The target is an antitoxin Xre-like helix-turn-helix domain-containing protein from Pseudomonas.

Target sequence: MATLATVRPARDLSKEQGVTGLRAALNILDKWQASSEQACRILRISRSTYTRARQRDPAWSVGLDTDQLQRISMVLNIHAALRLLFDNPDNVYGFPAMANHNAFFNGRAPLEIMAQGDMISLYETYRRIDALRGAQW

Starting nanobody, numbered sequentially rather than by an antibody scheme: EVQLVESGGGLVQPGGSLRLSCTASGMISNAIEWGWYRQAPGNQRELAATILFTGEIDYADSVKGRFTISRDKNTVYLQMNSLKPEDTAVYYCHLFRFLRGGMVADYWGQGTQVTVSS

Predicted starting complex, target first:
């Protein structure tokens, strides 16, 4: 074993590292075709933060609280779960925007549920998508 | 878990070229940054080149124009041209990603030696 791994809480990230994570999550949300309003609700960020993060100004930074960092983490991990579930990128980036008839989604798109803005909706969406990797249907 | 395996180091004359490779195994689809740091004897480890998730590339000023980073699926490459003695260092592959539960991880390879000597 040659690889050294260091694991720590996201709240211990520098502002620069937090912004990098925020930009990654926003890139994913854009590929999922989330509107700016939906992205802001999912990550609990202001429109100003959304706009500034997307401008990619290297001098800009922002402090993100624990809740926001957890939301970023869930978006990234939903994306990772979708990459394991689907071989086709069209499905990886299309699945969250498509109506889903699984009992939890009940005809709604996963993105619609994520965009309700509360942590429980985001977490449950993550859990249900993550569970698909181990479920046989 | 994530495993990083570097290769491509060696001894080269000034002005020469080397190509480093770092192959990752495991889950890397949510990697934020992936690239190369280097450490010369007696110095602190410093950034050489990284690729961000967004595709943006960040180079240290000392290597701009001479080094080129690229990525192909689970491998990141560092093409090093016009090598100078001051490029002599151990080059470490580095990957940074978010984990579940609000955690983050930094992964470091064992390093590969690059020596530029006349």
């Amino acid at each position: 074993m040659a690889t050294l791994a260091t694991v720590r809480p996201a709240r211990d990230l520098s502002k620069e590292q937090g912004v990098t994570g925020l930009r990654a999550a926003l890139n994913i949300l854009d590929k999922w075709q989330a509107s700016s309003e939906q992205a802001c609700r999912i990550l609990r960020i202001s429109r100003s933060t959304y706009t500034r993060a997307r401008q990619r100004d290297p001098a800009w930074s922002v402090g993100l609280d624990t809740d926001q960092l957890q939301r970023i983490s869930m978006v990234l991990n939903i994306h990772a779960a979708l990459r394991l579930l689907f071989d086709n990128p069209d499905n990886v980036y299309g699945f969250p925007a498509m109506a889903n008839h699984n009992a939890f989604f009940n005809g709604r798109a996963p993105l619609e549920i994520m965009a309700q803005g509360d942590m429980i909706s985001l977490y449950e969406t993550y859990r249900r998508i993550d569970a698909l990797r181990g479920a046989q249907w | 878990e994530v495993q990083l395996v570097e290769s491509g180091g060696g001894l080269v004359q000034p002005g020469g070229s080397l190509r480093l490779s770092c192959t990752a195994s495991g889950m890397i689809s949510n990697a934020i940054e992936w690239g190369w740091y280097r450490q010369a004897p007696g110095n602190q480890r410093e950034l050489a080149a990284t690729i961000l998730f967004t595709g943006e590339i960040d180079y240290a000023d000392s290597v701009k124009g001479r080094f080129t980073i690229s990525r192909d699926k689970n491998t990141v490459y560092l093409q090093m041209n016009s090598l100078k003695p001051e490029d002599t260092a151990v080059y470490y592959c580095h990957l940074f990603r978010f984990l579940r539960g609000g955690m983050v991880a930094d992964y470091w390879g064992q390093g590969t030696q690059v020596t530029v000597s006349s």

All the structures and outcomes described here come from computation, and none from experiment.

What happens when the binder takes I32D and F98V together? Ile32 in CDR1 lies against the target's Thr20, Gly21 and Leu76, and Phe98 in CDR3 against its Leu13, Gly21, Ile72, Ser73 and Leu76. Predicted affinity is far lower, so the starting design remains the baseline. The binder cannot be placed reliably. Adding charge and removing bulk at this largely nonpolar surface could both be costly, but their effects cannot be separated.

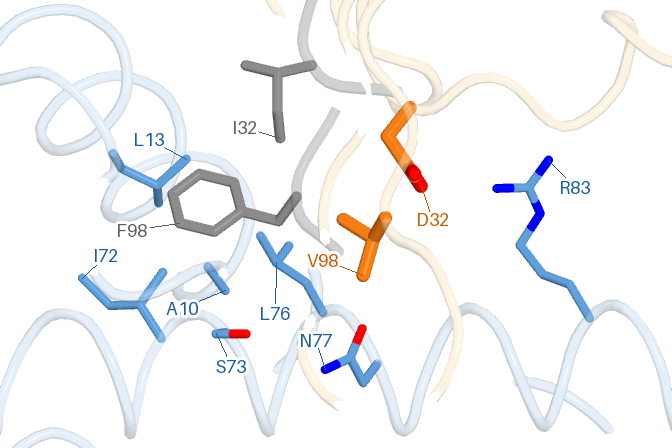
F98V and I32D near the target's Leu13, Ile72, Ser73 and Leu76, with old side chains gray, new ones orange and target residues blue. Each close-up shows one of several predicted models, with close polar atoms joined by dashes; the text goes by what most predictions agree on, which may be fewer bonds.

How does the binder respond to N30G, when Asn30 in CDR1 hydrogen-bonds to the target's Asn77 and rests on its Leu76 and Ala80? The modelled interaction is essentially unchanged, and the substitution is set aside. Gly30 only grazes Leu76 and Ala80, which suggests that the asparagine's contacts contribute little overall.

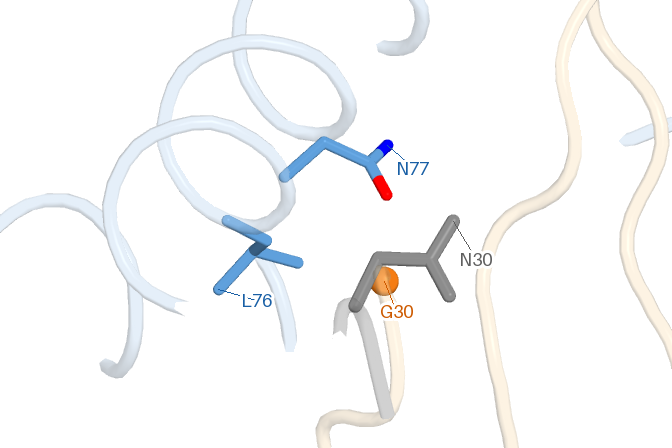
N30G beside the target's Leu76 and Asn77, with the old binder overlaid on the new pose.

What does F98M do, placing methionine where the ring meets the target's Leu13, Gly21, Ile72, Ser73 and Leu76? The modelled interaction gets much weaker, and Phe98 stays. No dependable pose emerges. Methionine is nonpolar too, so shape probably matters, and a flexible, unbranched chain may fit this spot poorly.

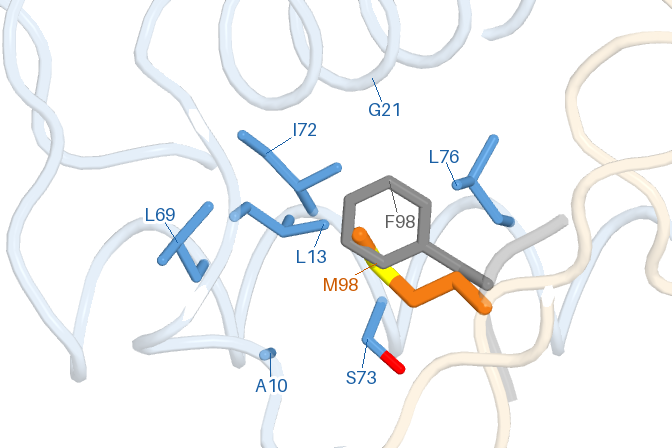
F98M among the target's Leu13, Gly21, Leu69, Ile72, Ser73 and Leu76.

Next door, the binder's Leu99 touches the target's Val7 and makes a backbone hydrogen bond to its Ser73, so what follows from L99P? Predicted affinity is lower, and the baseline stands. The pose is too uncertain to read contacts from. Proline lacks a backbone NH and restricts the chain, either of which could disturb the bond to Ser73.

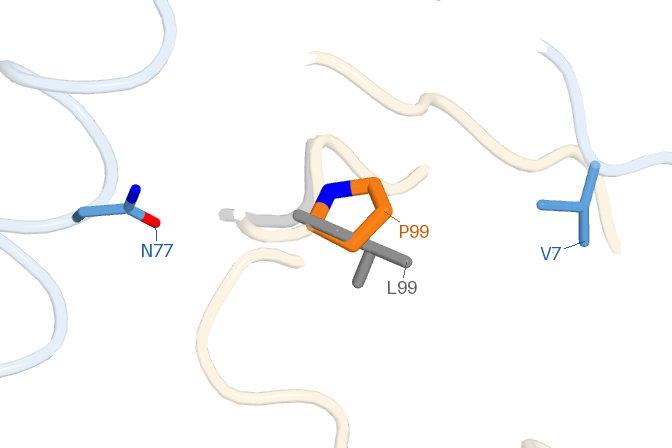
L99P with the target's Val7 and Asn77.

What about I32V with L52D? The binder's Ile32 contacts the target's Thr20, Gly21 and Leu76, while Leu52 in CDR2 has no lasting partner. Predicted affinity is much higher, and this design becomes the baseline. Val32 still reaches Thr20 and Leu76, and Asp52 brushes the target's Ala24 and Asn27. Valine preserves a nonpolar contact and aspartate may suit the polar surroundings, but these modest changes do not explain so large a gain or show which substitution supplies it.

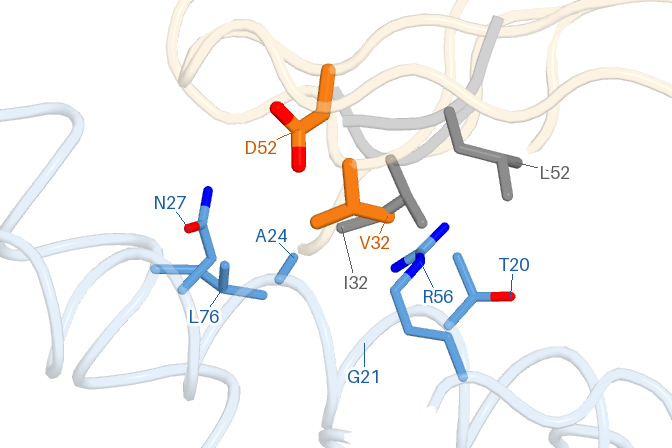
I32V and L52D with the target's Thr20, Gly21, Ala24, Asn27 and Leu76.

Ala105 in CDR3 only skims the target's Thr6 and Val7, so how does A105H fare? The modelled interaction gets weaker, and alanine is kept. His105 does settle against both residues, but the binder's Leu99 loses the target's Val7, and its Val104 no longer packs against the target's Arg8. The ring seems to make its contacts at its neighbours' expense.

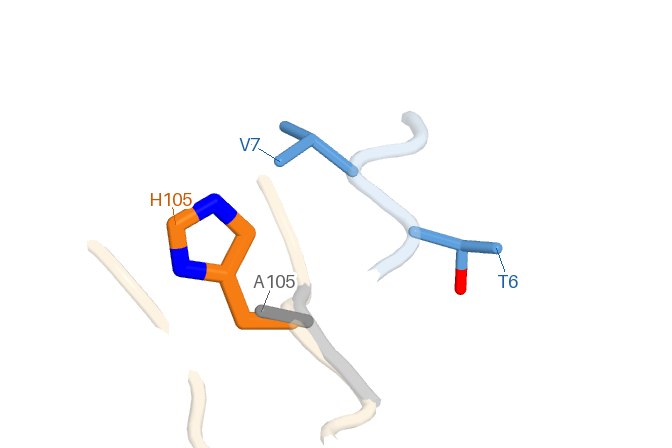
A105H next to the target's Thr6 and Val7.

What comes of combining D52F, F53S and V104I? In CDR2, Asp52 brushes the target's Ala24 and Asn27, and Phe53 leans on its His79 and Arg83. In CDR3, Val104 pairs backbone to backbone with the target's Arg8 and packs against Arg8, Ala10 and Leu13.

Predicted affinity holds about level, and none is adopted. Phe52 gains the target's Thr20 and Ala24, Ser53 makes only faint contacts, and Ile104 does what valine did. The binder's Asp58 forms a salt bridge with the target's Arg23, while its Glu56 loses one with Arg56. Gains and losses may simply cancel.

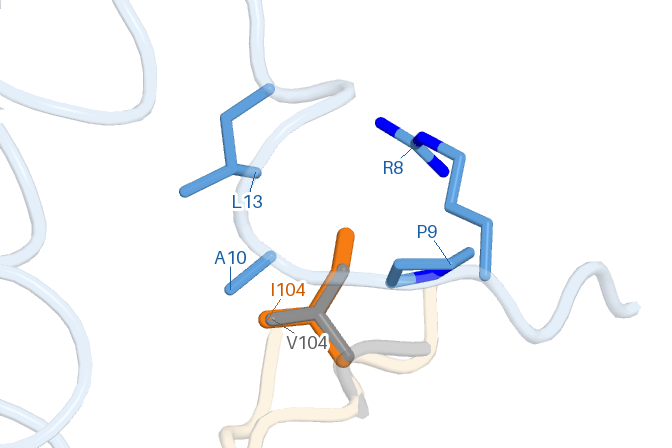
V104I alongside the target's Arg8, Pro9, Ala10 and Leu13.

How does N30G behave in the present baseline, where the binder's Asn30 hydrogen-bonds to the target's Asn77 and touches its Ala80? This time the modelled interaction gets stronger, and Gly30 is carried forward. Its backbone now makes the bond to Asn77, although the binder's Glu56 loses its salt bridge. Glycine may let the loop approach more closely in the presence of Val32 and Asp52. A substitution's effect can depend on the rest of the sequence.

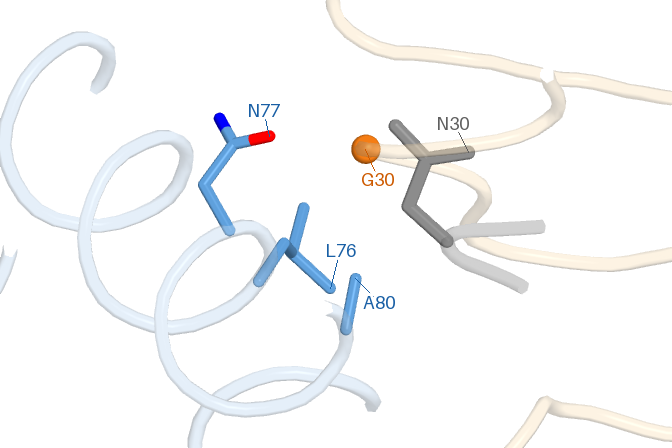
N30G near the target's Leu76, Asn77 and Ala80.

Glu56 in CDR2 now just rests against the target's Asn27, so what does shortening it with E56D do? Predicted affinity is higher, and Asp56 joins the baseline. It keeps that contact, adds a hydrogen bond to Asn27 and forms a salt bridge with the target's Arg56. The shorter side chain apparently holds the same charge where both partners can reach it.

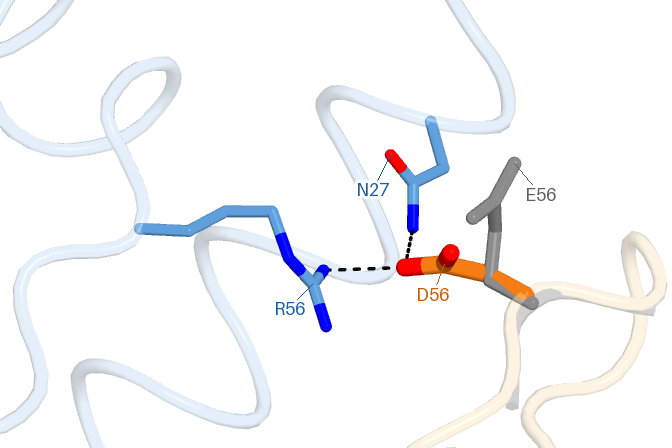
E56D with the target's Asn27 and Arg56.

What is the effect of R100P together with V104S, both in CDR3? Arg100 has no consistent target contact, while Val104 pairs with the backbone of the target's Arg8 and packs against Arg8, Ala10 and Leu13. The pair gives a weaker modelled interaction and is dropped. Pro100 finds no steady partner either. Ser104 keeps the pairing and adds a hydrogen bond to the Arg8 backbone, but packs only against Leu13. Altered loop shape or reduced packing could be responsible, and this design cannot distinguish them.

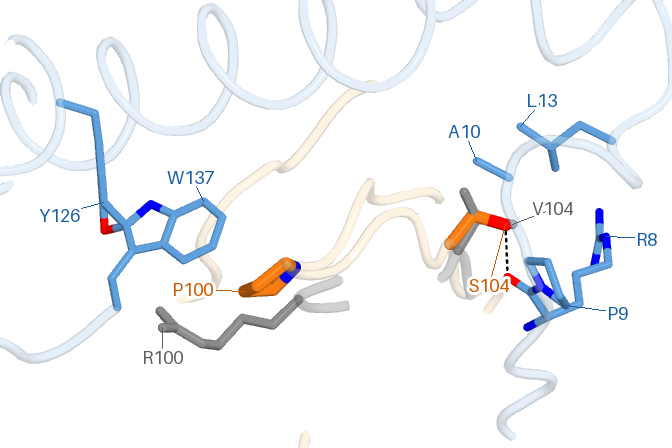
V104S and R100P with the target's Arg8, Ala10, Leu13 and Tyr126.

Ser29 in CDR1 lightly touches the target's Asn77 and Ala80, so what does S29T change? Predicted affinity hardly moves, and serine stays. Thr29 touches the same residues just as lightly, so its extra methyl group seems to find little to do.

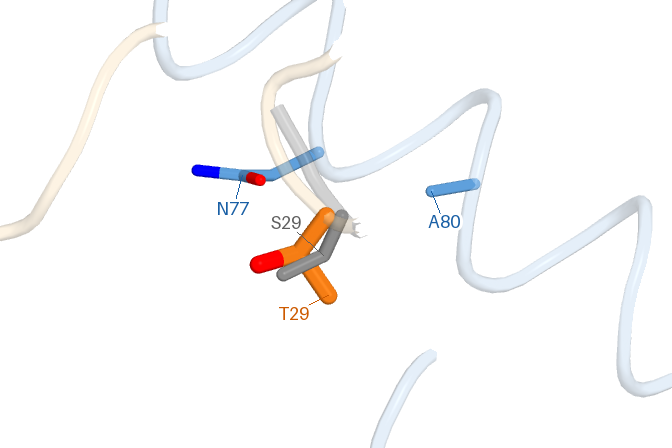
S29T beside the target's Asn77 and Ala80.

How does F53V turn out, given that the binder's Phe53 lies against the target's Arg83? The modelled interaction is about as strong as before, leaving the baseline in place. Val53 contacts the target's Ile28 instead, and the binder's Gly30 loses its bond to Asn77. The ring appears replaceable, perhaps because a smaller nonpolar group finds another partner.

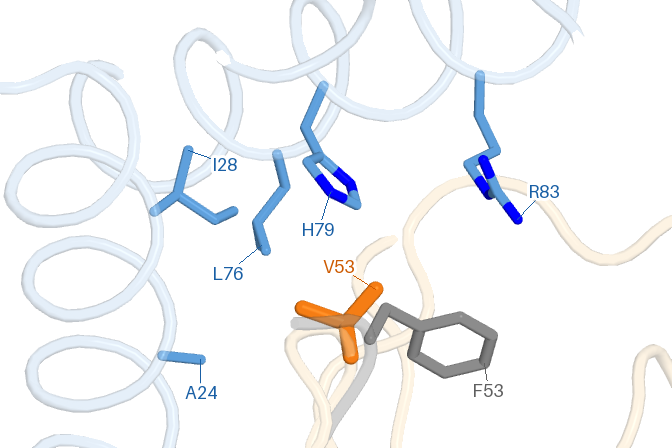
F53V among the target's Ile28, His79 and Arg83.

What if S29T is paired with F98L? The binder's Ser29 skims the target's Asn77 and Ala80, and its Phe98 sits against the target's Leu69, Ile72, Ser73 and Leu76. There is no real change in predicted affinity, and neither is retained. Thr29 stays peripheral, while Leu98 packs against Ile72 and Leu76 and makes a backbone hydrogen bond to Ser73. An aromatic ring is apparently not essential here. Branched leucine may fit better than methionine did, though that was tried in a different baseline.

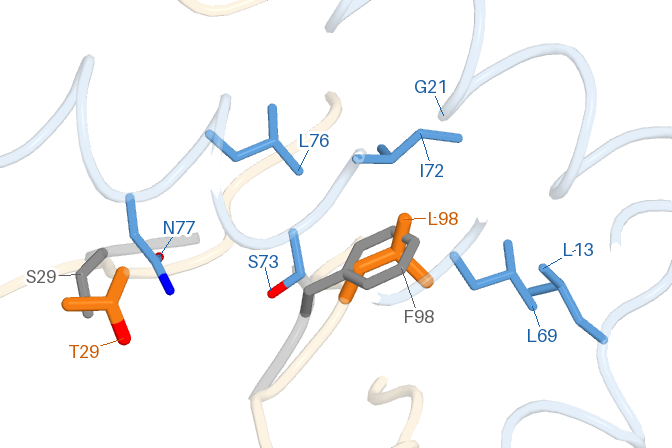
F98L and S29T with the target's Leu69, Ile72, Ser73, Leu76 and Asn77.

What does R100P do alone, replacing a binder arginine with no regular partner on the target? Predicted affinity is far lower, so Arg100 remains. Pro100 touches the target's Asn77 and its loop neighbours gain contacts, but in CDR2 Phe53 loses the target's Arg83 and Asp56 stops packing against Asn27. Proline may reshape CDR3 and shift the whole binder. A residue without steady contacts is not necessarily free to change.

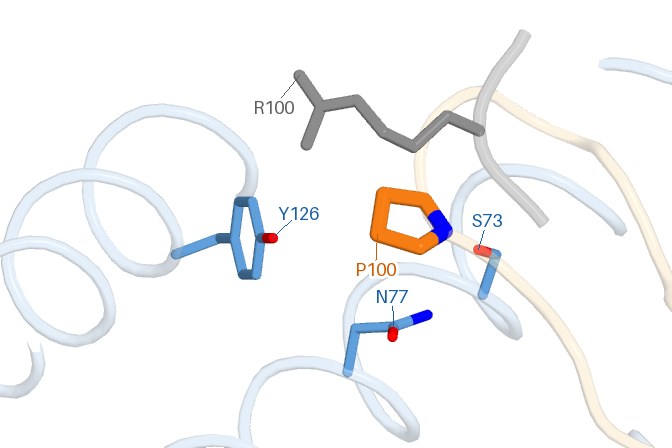
R100P near the target's Ser73, Asn77 and Tyr126.

And V104S alone, where the binder's valine pairs with the target's Arg8 backbone and packs against Arg8, Ala10 and Leu13? The modelled interaction stays much the same, and the baseline does too. Ser104 preserves the pairing, still touches Ala10 and Leu13, and adds a hydrogen bond to the Arg8 backbone, which may offset its smaller nonpolar surface. This points to proline as the likely liability in the earlier pair.

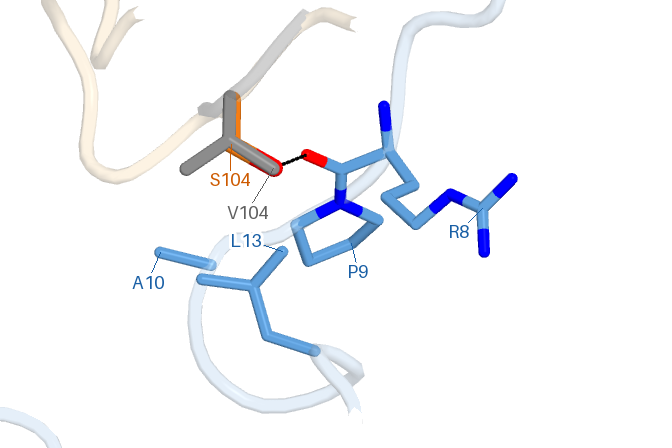
V104S against the target's Arg8, Pro9, Ala10 and Leu13.

How do I57A, F98L and V104S work together? Ile57 in CDR2 grazes the target's Arg56. The binder's Phe98 contacts the target's Leu69, Ile72, Ser73 and Leu76, and its Val104 contacts Arg8, Ala10 and Leu13.

The modelled interaction gets stronger, and all three enter the baseline. Ala57 still only grazes Arg56, and Ser104 again bonds to the Arg8 backbone. Leu98 packs against Ile72, Ser73 and Leu76, and both it and the binder's Leu99 make backbone hydrogen bonds to Ser73. Arg100 now reaches the target's Asn77 and Tyr126. CDR3 may be better seated, but F98L and V104S brought no gain earlier and I57A is untested alone, so the credit belongs to the combination.

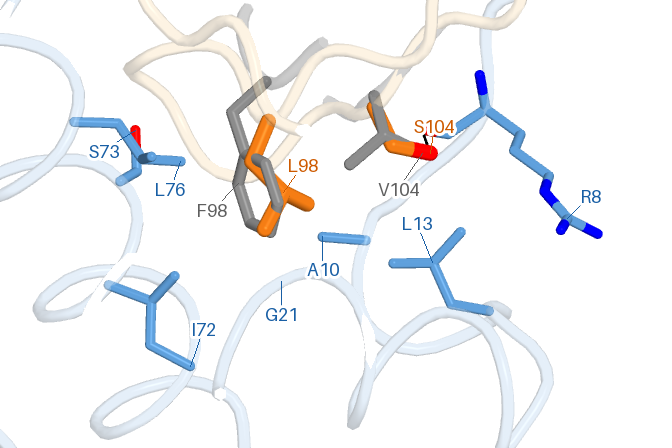
F98L and V104S with the target's Arg8, Leu13, Ile72, Ser73 and Leu76.

What results from D58V with L98N? Asp58 in CDR2 just reaches the target's Arg56, while the binder's Leu98 packs against the target's Ile72, Ser73 and Leu76 and bonds to Ser73 through its backbone. Predicted affinity is much lower, and both are rejected. Val58 remains marginal. Asn98 hydrogen-bonds to the target's Ser73 and Asn77 but leaves Ile72, and the binder's Val32 and Phe96 lose contacts. The new bonds probably cannot repay burying an amide on a nonpolar patch, though removing the charge at 58 may also contribute.

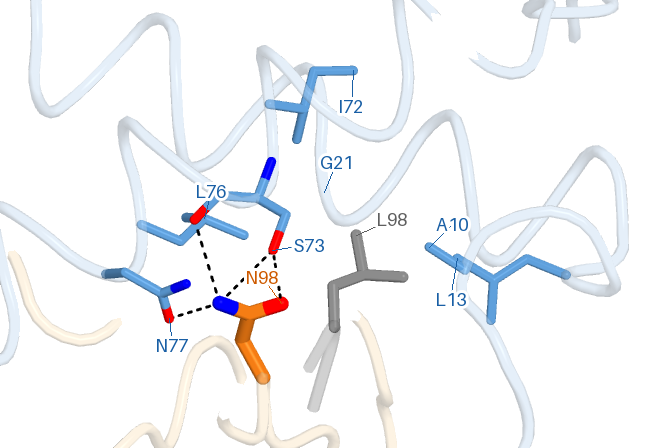
L98N among the target's Ile72, Ser73, Leu76 and Asn77.

The best design overall carries N30G, I32V, L52D, E56D, I57A, F98L and V104S. Its predicted affinity is far higher than the starting nanobody's, and its interface is modelled with confidence.

Final sequence: EVQLVESGGGLVQPGGSLRLSCTASGMISGAVEWGWYRQAPGNQRELAATIDFTGDADYADSVKGRFTISRDKNTVYLQMNSLKPEDTAVYYCHLFRLLRGGMSADYWGQGTQVTVSS

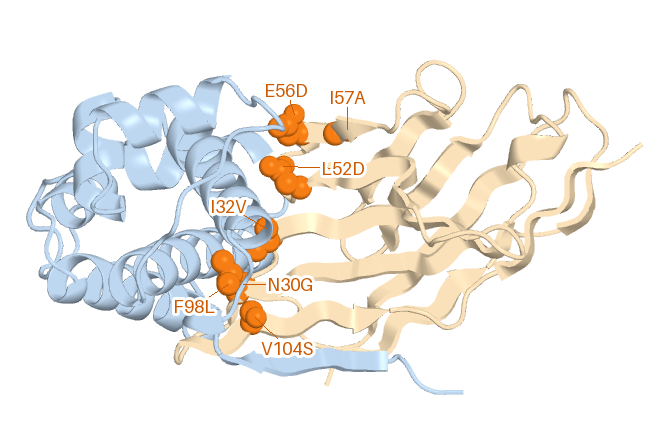
The whole final complex, with the target pale blue, the binder pale orange and side chains that differ from the start as orange spheres.

For this target, the predictions favor a binder that runs along its N-terminal strand, with Gly102, Ser104, Asp106 and Trp108 pairing backbone to backbone with the target's Ala10, Arg8, Thr6 and Leu4. Binder position 104 tolerates valine or serine, while 105 does better with alanine than histidine.

On the target's helices, they favor leucine or phenylalanine at binder position 98, against Ile72, Ser73 and Leu76, and a small nonpolar residue such as valine at 32, against Thr20 and Gly21. Glycine suits position 30 once Val32 and Asp52 are present. In CDR2, aspartate at 56 serves the target's Asn27 and Arg56, with Asp52 also bonding to Asn27, while binder positions 29 and 53 are more forgiving.

The predictions disfavor proline at binder positions 99 and 100, and methionine at 98. Aspartate at 32 and valine or asparagine at 98 also look risky, although each was tried only alongside another substitution.